# Fitting a minibinder to a bacterial peroxiredoxin

The target, a bacterial peroxiredoxin or one domain of it: MSGLLIVAATGPADATRASIPFHIAANGAGPANVEVAIAFAGDSIDLLKTEVSAGVRGVGIPPLTDLLSKCAAQQIRFYV

The starting binder, 70 residues long: SLEELKKFLREHAERFGGEIGKIFEDMLEAVKKGPEPKAPPGPDTVPVPKNMTFEEIEKFLREKRPELFQ

Co-folded model of the target and the binder:
Amino acid sequence: MSGLLIVAATGPADATRASIPFHIAANGAGPANVEVAIAFAGDSIDLLKTEVSAGVRGVGIPPLTDLLSKCAAQQIRFYV
Amino acid sequence: SLEELKKFLREHAERFGGEIGKIFEDMLEAVKKGPEPKAPPGPDTVPVPKNMTFEEIEKFLREKRPELFQ
């Protein structure tokens, strides 16, 4: 079965851009029952550190820690 | 459904505008082309096991890819 692959490439320096892949996955694809996975590249790998992700909140987007918890709860596959 | 995801992306593209709106618009265009296979693994990527909380994922990666956490 095919699904959507989202590449996360933006790190914590741009909180809104960094959060977008996770927002789409958890709040877009999940409710739509669209299978999705996230691949981490570049600076986005830093978001996997709890001390980093705790400080990330994009404009008009939920806090990154909430998004990451939802991704994990929805069993979205991460490729690191 | 894919149509629900497209609606989500379109609404966000309209809401944000600018560069952020463009990101959502670009994703909408990619979704319109059709679903892609699940990520082809690169030679250096590690698939993270399912059924983990985010704290467990971080711990797993600290063990498997410690170089990322220097």

The binder's first two helices lie against a largely helical stretch of the target, from Thr16 to Ala32. A long connecting loop pairs with the target strand from Arg77 to Val80, and the third helix sits by target Leu48, Thr50 and Leu68.

All structures and binding outcomes here are computed, and none has been measured. Each round mutates the parent sequence, meaning the best binder so far.

## The helices and the start of the connecting loop

Problem 1. Binder loop residue Glu36 only grazes target Ser2 and Gly3. Does Glu36Lys make a better binder?

Solution. No, it is predicted to be about the same, and Glu36 stays. The lysine finds no lasting partner, so charge probably matters little here.

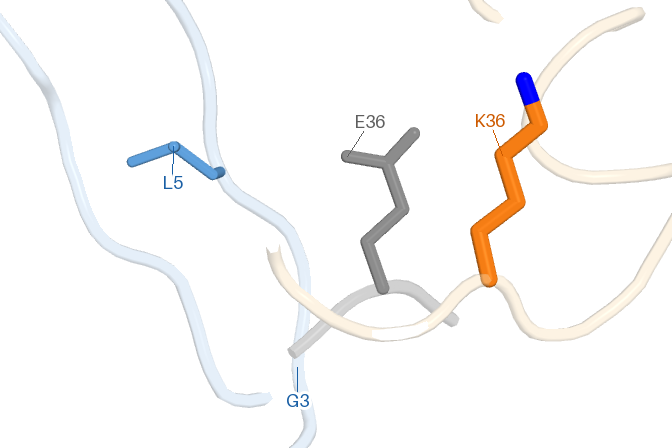
Glu36Lys beside target Gly3 and Leu5, with the old side chain gray, the new one orange and target residues blue. The close-ups each come from a single predicted structure, whose polar contacts are dashed; the description keeps to bonds found in a majority of the models.

Problem 2. Binder Phe24, in the second helix, rests on target Ile20 and Ile24, while loop residue Asn51 hydrogen-bonds to target Gln75. Is binding preserved, improved or reduced following Phe24Met/Asn51Ser?

Solution. Greatly reduced, in the prediction, and both are dropped. The binder cannot be placed reliably, so no contacts are available to explain the loss.

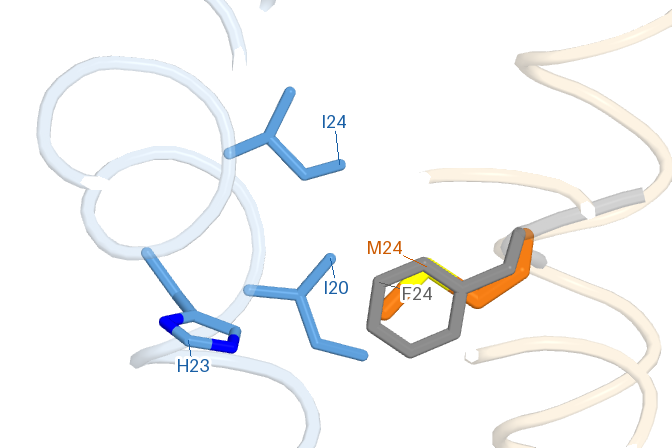
Phe24Met beside target Ile20, His23 and Ile24.

Problem 3. Binder Ala30, in the second helix, has no stable contact, and Phe54, in the third, touches target Leu48 and Leu68. What's the verdict on Ala30Arg/Phe54Pro?

Solution. Favourable: predicted binding improves, and both enter the parent sequence. Arginine hydrogen-bonds to the backbone of target Leu5, while proline keeps only the Leu68 contact. The new bond may help, as may proline's suitability near the start of a helix.

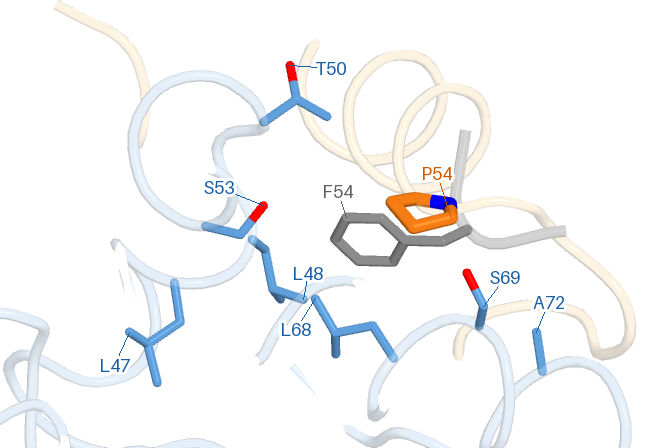
Phe54Pro among target residues including Leu48, Thr50 and Leu68.

Problem 4. In the binder's loop, Pro35 has no regular partner and Lys38 touches target Met1. How would binding shift with Pro35Leu/Lys38Ile?

Solution. It is predicted to strengthen, and both carry forward. Leucine covers target Ser2 to Leu4, and isoleucine reaches target Gly3 to Leu5 and Glu35 to Ala37. Binder Glu36 gains a backbone hydrogen bond to target Gly3. Together, the hydrophobic side chains seem to anchor a loosely attached loop.

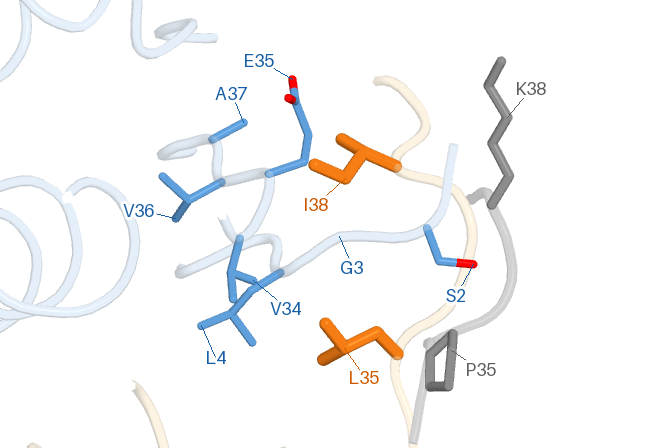
Pro35Leu/Lys38Ile near target Ser2 to Leu4 and Val34 to Ala37, with the old binder overlaid on the new pose.

Problem 5. Binder Leu5, in the first helix, meets target Gly28, Ala29 and Val34, and Leu35 covers target Ser2 to Leu4. What happens to binding in the Leu5Glu/Leu35Tyr variant?

Solution. It goes down in the model, so both leucines stay. Glutamate hydrogen-bonds to the backbone of target Ala29, but it and binder Leu2 lose target Val34. Tyrosine trades target Leu4 for Val34. A charge on this nonpolar patch may be costly, though either mutation could be responsible.

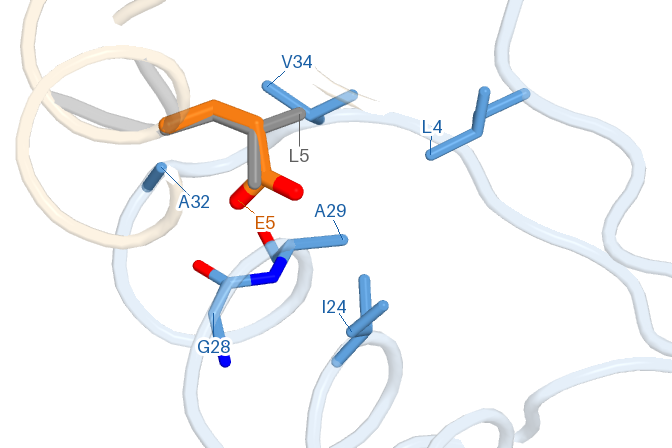
Leu5Glu among target residues including Gly28, Ala29 and Val34.

## The loop along the target strand

Problem 6. Binder Pro47 lies against target Arg77 and Tyr79. What does Pro47Glu mean for target engagement?

Solution. Stronger engagement is predicted, and the mutation is kept. Glutamate touches the same two residues, while binder Lys50 leaves the like-charged target Arg77. Less repulsion could contribute, or removing proline may ease the neighbouring strand pairing.

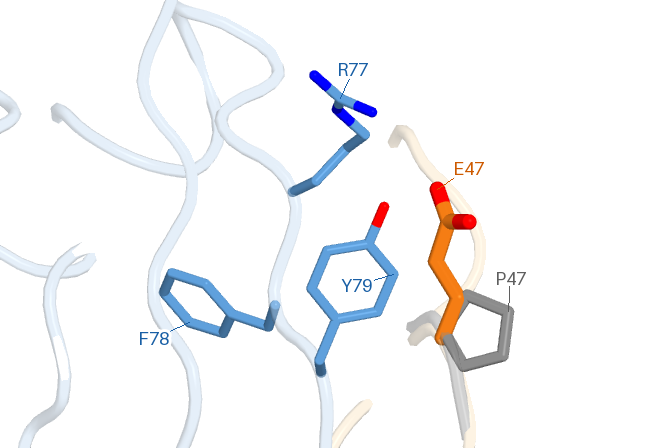
Pro47Glu against target Arg77, Phe78 and Tyr79.

Problem 7. Binder Arg15, in the first helix, brushes target Gly60, and Glu47 contacts target Arg77 and Tyr79. Does Arg15Tyr/Glu47Met make a better binder?

Solution. No, computed binding is much the same, and the parent sequence stands. Tyrosine makes no lasting contact, and methionine keeps glutamate's partners. This suggests that position 47 does not need a negative charge.

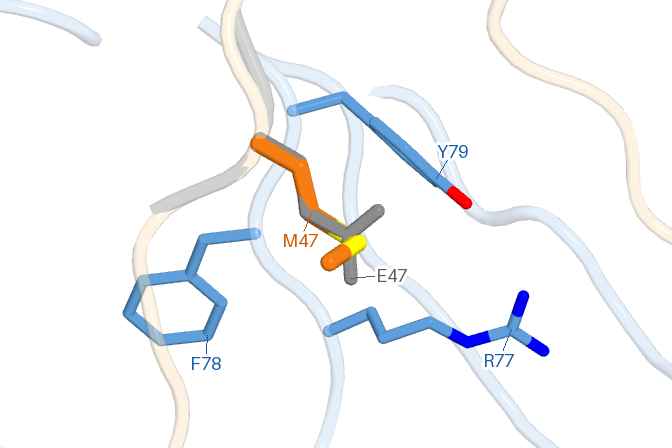
Glu47Met against target Arg77, Phe78 and Tyr79.

Problem 8. Binder Glu47 still contacts target Arg77 and Tyr79, and Asn51 hydrogen-bonds to target Gln75. Is binding preserved, improved or reduced following Glu47Val/Asn51Gly?

Solution. Improved, by prediction, and both are adopted. Valine keeps the same partners, and binder Val48 regains a backbone hydrogen bond to target Arg77. Glycine merely skims target Ala72 and Gln75. Either valine's preference for strands or glycine's flexibility might let the loop settle better.

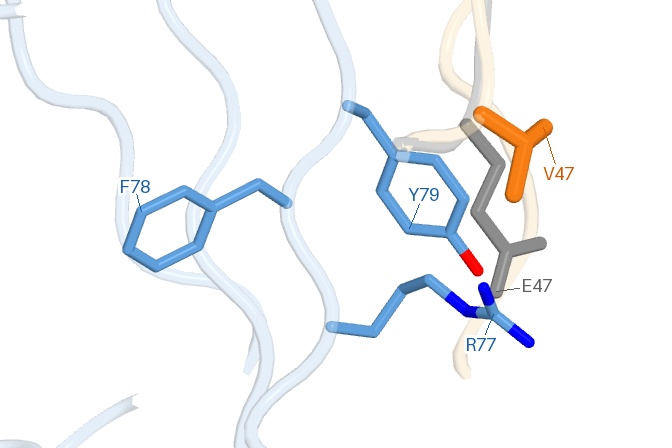
Glu47Val against target Arg77, Phe78 and Tyr79.

## The helix-to-helix face

Problem 9. Binder Ile20, in the second helix, touches target Thr16, Arg17 and Ile20, and loop residue Thr45 touches target Tyr79. What's the verdict on Ile20Tyr/Thr45Ala?

Solution. Neutral. Predicted binding hardly changes, and neither is kept. Tyrosine retains isoleucine's partners and hydrogen-bonds to target Asp14, while alanine scarcely reaches target Tyr79. A gain might offset a loss, or both could be unimportant.

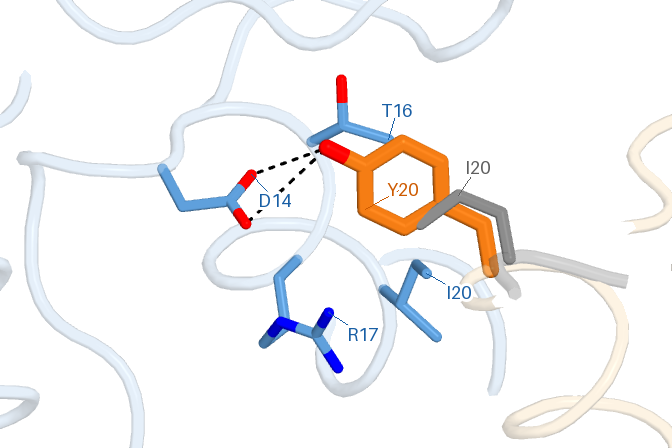
Ile20Tyr beside target Asp14, Thr16, Arg17 and Ile20.

Problem 10. Binder Ile20 has the same three partners, and Arg65, just past the third helix, grazes target Val80. How would binding shift with Ile20Tyr/Arg65Lys?

Solution. It is not expected to shift appreciably, so the parent sequence remains. Tyrosine again bonds to target Asp14, and lysine to the backbone of target Val80. These hydrogen bonds may simply replace bonds to water.

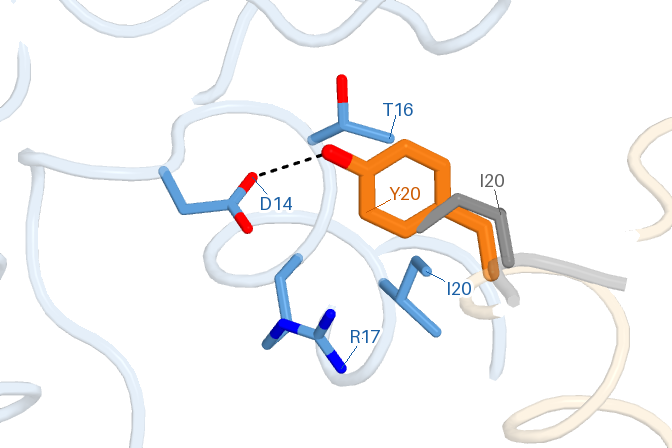
Ile20Tyr with target Asp14, Thr16, Arg17 and Ile20.

Problem 11. Now take binder Ile20 alone, still against target Thr16, Arg17 and Ile20. What happens to binding in the Ile20Tyr variant?

Solution. It stays put in the model, and isoleucine is retained. The bond to target Asp14 forms again without evident benefit, which suggests that Thr45Ala and Arg65Lys are also roughly neutral.

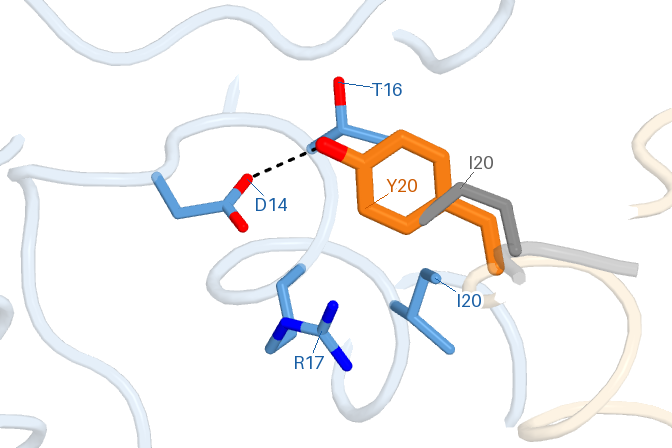
Ile20Tyr facing target Asp14, Thr16, Arg17 and Ile20.

Problem 12. Binder Phe24 spans target Ile20 and Ile24. What consequence would you predict for Phe24Leu?

Solution. Weaker engagement is computed, so phenylalanine stays. Leucine reaches only target Ile24, and binder Phe16 leaves target Val59 and Gly60 for Ile20. The smaller side chain probably underfills this hydrophobic cluster and unsettles its neighbours.

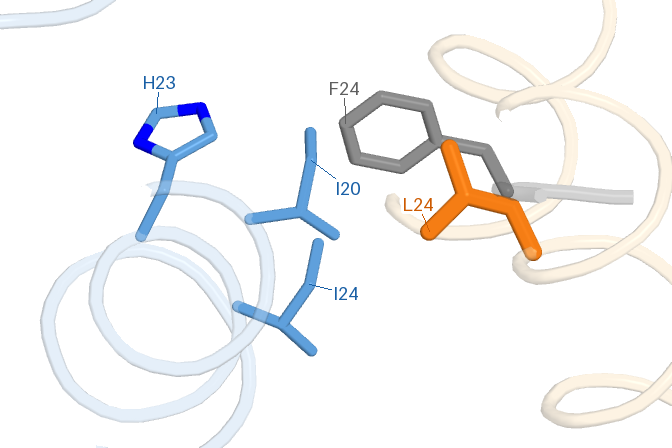
Phe24Leu beside target Ile20, His23 and Ile24.

Problem 13. Binder Phe8, in the first helix, lies on target His23, Ile24, Asn27 and Gly28, and Arg30 bonds to the backbone of target Leu5. Does Phe8Trp/Arg30Ala make a better binder?

Solution. No, a far worse one by prediction, and it is discarded. Tryptophan keeps those partners and adds a hydrogen bond to the backbone of target Asn27, but alanine loses arginine's bond. That loss, the larger ring or both may be responsible.

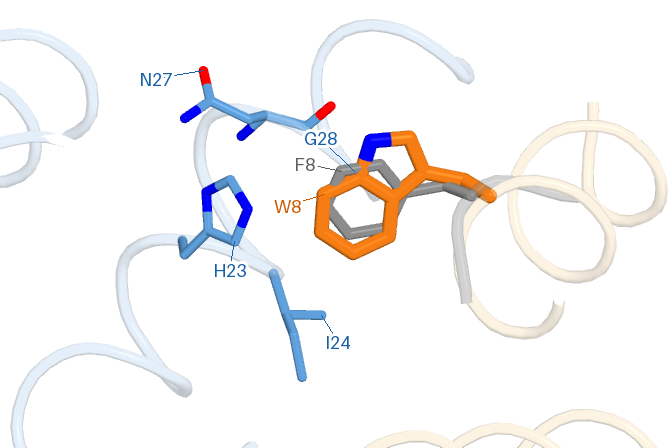
Phe8Trp against target His23, Ile24, Asn27 and Gly28.

## The connecting loop and its flanking helices

Problem 14. In the binder's loop, Pro37 brushes target Met1 and Ser2, and Val47 rests on target Arg77 and Tyr79. Is binding preserved, improved or reduced following Pro37Ser/Val47Tyr?

Solution. Sharply reduced in the model, and neither is kept. Serine makes only glancing contacts, tyrosine loses target Arg77, and binder Ile38 lets go of target Glu35 to Ala37. Lost rigidity or added bulk may displace the loop.

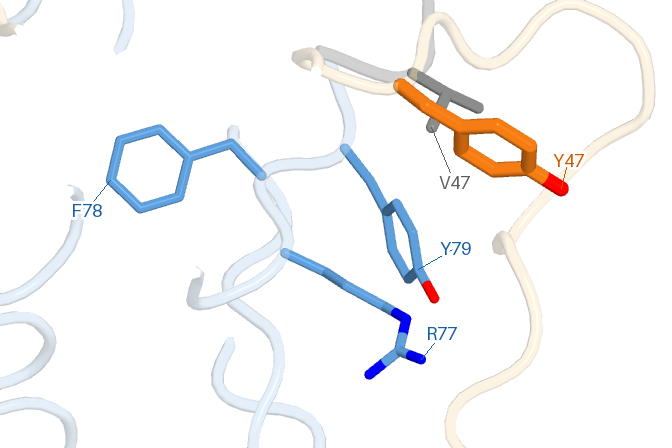
Val47Tyr beside target Arg77, Phe78 and Tyr79.

Problem 15. Binder Ser1 shares a backbone hydrogen bond with target Ala32, and binder Leu5 covers target Gly28, Ala29 and Val34. What's the verdict on Ser1Ile/Leu5His?

Solution. Unfavourable, with much weaker predicted binding, so the parent sequence holds. Isoleucine touches target Asn33, and the Ala32 bond disappears. Histidine keeps leucine's partners and bonds to the backbone of target Ala29, but binder Leu2 loses target Val34. As with glutamate, a polar residue at position 5 may disturb this helix end, although neither is tested alone.

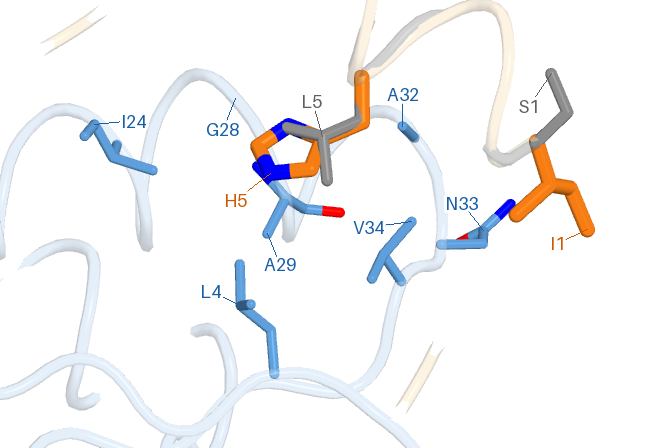
Ser1Ile/Leu5His near target residues including Ala29, Ala32, Asn33 and Val34.

Problem 16. In the binder's first helix, Leu2 touches target Val34 and Leu9 touches target Ile24. How would binding shift with Leu2Val/Leu9Trp?

Solution. It is expected to weaken greatly, and both leucines remain. Valine hardly reaches its partner. Tryptophan adds target Leu4, but binder Phe16 loses target Val59 and Gly60, hinting that the large ring pushes the helix out of place.

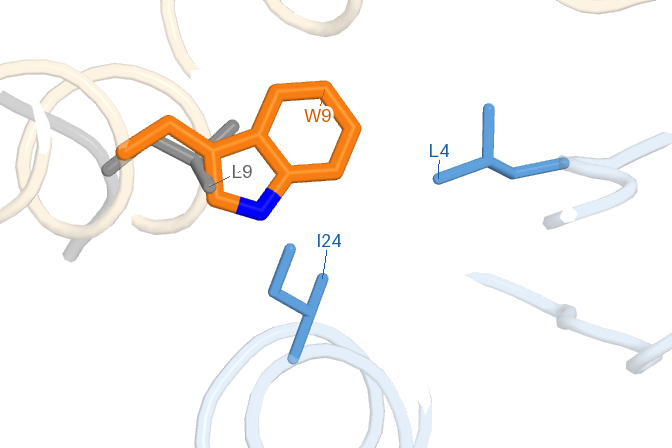
Leu9Trp beside target Leu4 and Ile24.

Problem 17. Binder Ile23, in the second helix, contacts target Arg17 and Ile20, and Leu61, in the third, contacts target Leu48 and Val80. What happens to binding in the Ile23Gln/Leu61Phe variant?

Solution. Predicted binding falls steeply, and the pair is dropped. Glutamine loses target Arg17. Phenylalanine keeps leucine's partners, yet the binder's loop gives up contacts with target Arg77 and Tyr79. Added polarity at one site or crowding at the other could explain this.

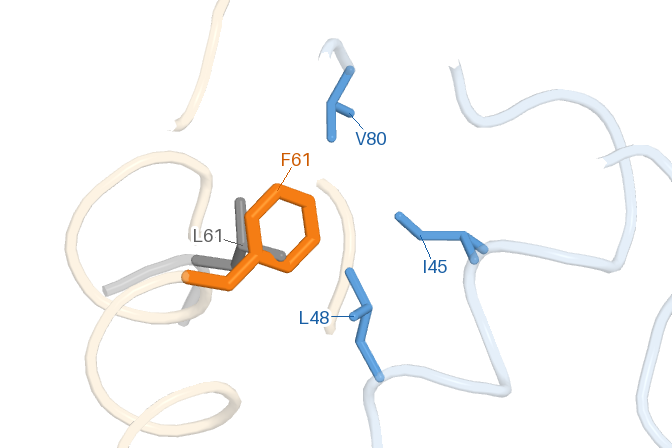
Leu61Phe beside target Ile45, Leu48 and Val80.

Problem 18. Return to binder Leu2 on target Val34 and binder Leu9 on target Ile24. What does Leu2Ile/Leu9Asp do to engagement?

Solution. Weaker engagement is predicted, and neither carries forward. Both new residues only skim their partners. Short, charged aspartate seems ill suited to a hydrophobic surface, and isoleucine's different branching may also cost something.

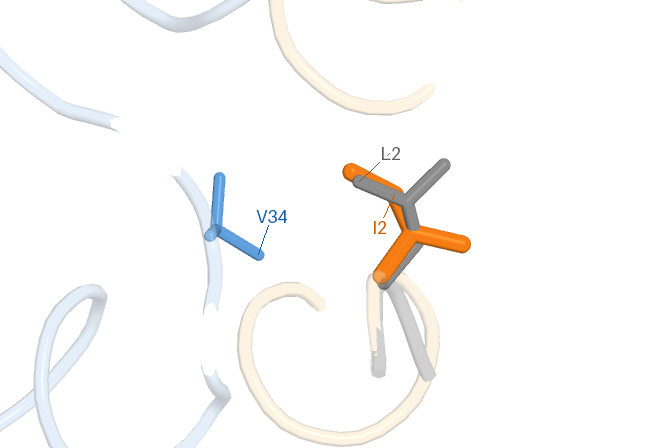
Leu2Ile beside target Val34.

Problem 19. Binder loop residue Pro41 rests on target Tyr79. Does Pro41Phe make a better binder?

Solution. No, it is predicted to be far worse, and proline stays. Phenylalanine adds target Leu5 and Ala39, but binder Leu35 loses target Ser2, and binder Ile38 loses target Leu4 and Glu35. Proline probably maintains a loop shape that seats those residues.

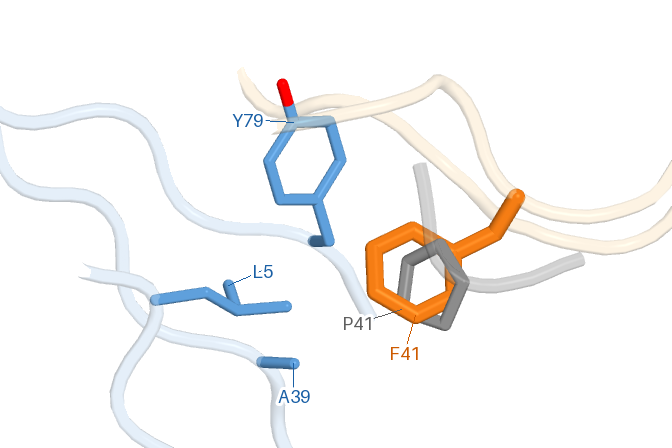
Pro41Phe beside target Leu5, Ala39 and Tyr79.

## The whole interface

The best design comes from round 8 and carries Ala30Arg/Pro35Leu/Lys38Ile/Pro47Val/Asn51Gly/Phe54Pro. Its interface is modelled with confidence, and it is predicted to bind far better than the starting binder.

Its sequence: SLEELKKFLREHAERFGGEIGKIFEDMLERVKKGLEPIAPPGPDTVVVPKGMTPEEIEKFLREKRPELFQ

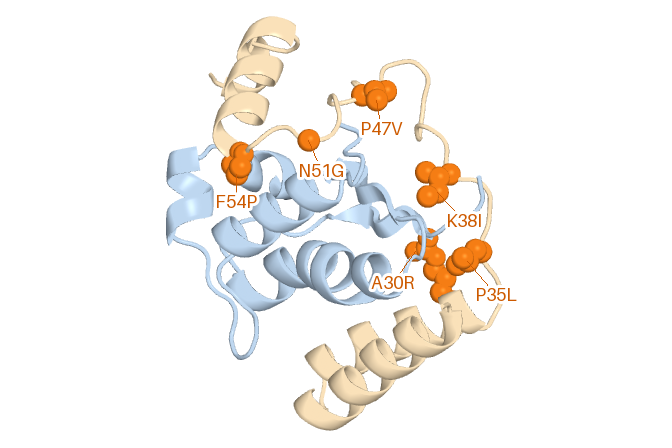
The final complex, with the target pale blue, the binder pale orange and side chains that differ from the start as orange spheres.

What does this target want? Against target Ile20, Ile24 and Val34 and their neighbours, the predictions favour closely fitted hydrophobic side chains: binder leucines at 2, 5 and 9, isoleucine at 23, and phenylalanines at 8 and 24. Of these, only Phe24 is tested alone.

In the binder's loop, they favour hydrophobic anchors at 35 and 38, proline at 41, and a residue such as valine in place of proline at 47, between the backbone bonds to target Phe78 and Val80. Binder Arg30, Gly51, Pro54 and Leu61 also belong to the favoured design, though their evidence comes from paired mutations.

The predictions argue against shrinking binder Phe24, placing polar residues on the hydrophobic face, or introducing larger rings at 8, 9, 41, 47 and 61, with 41 the only one of those five isolated. An extra hydrogen bond need not improve predicted binding, so judge each new contact alongside whatever it displaces.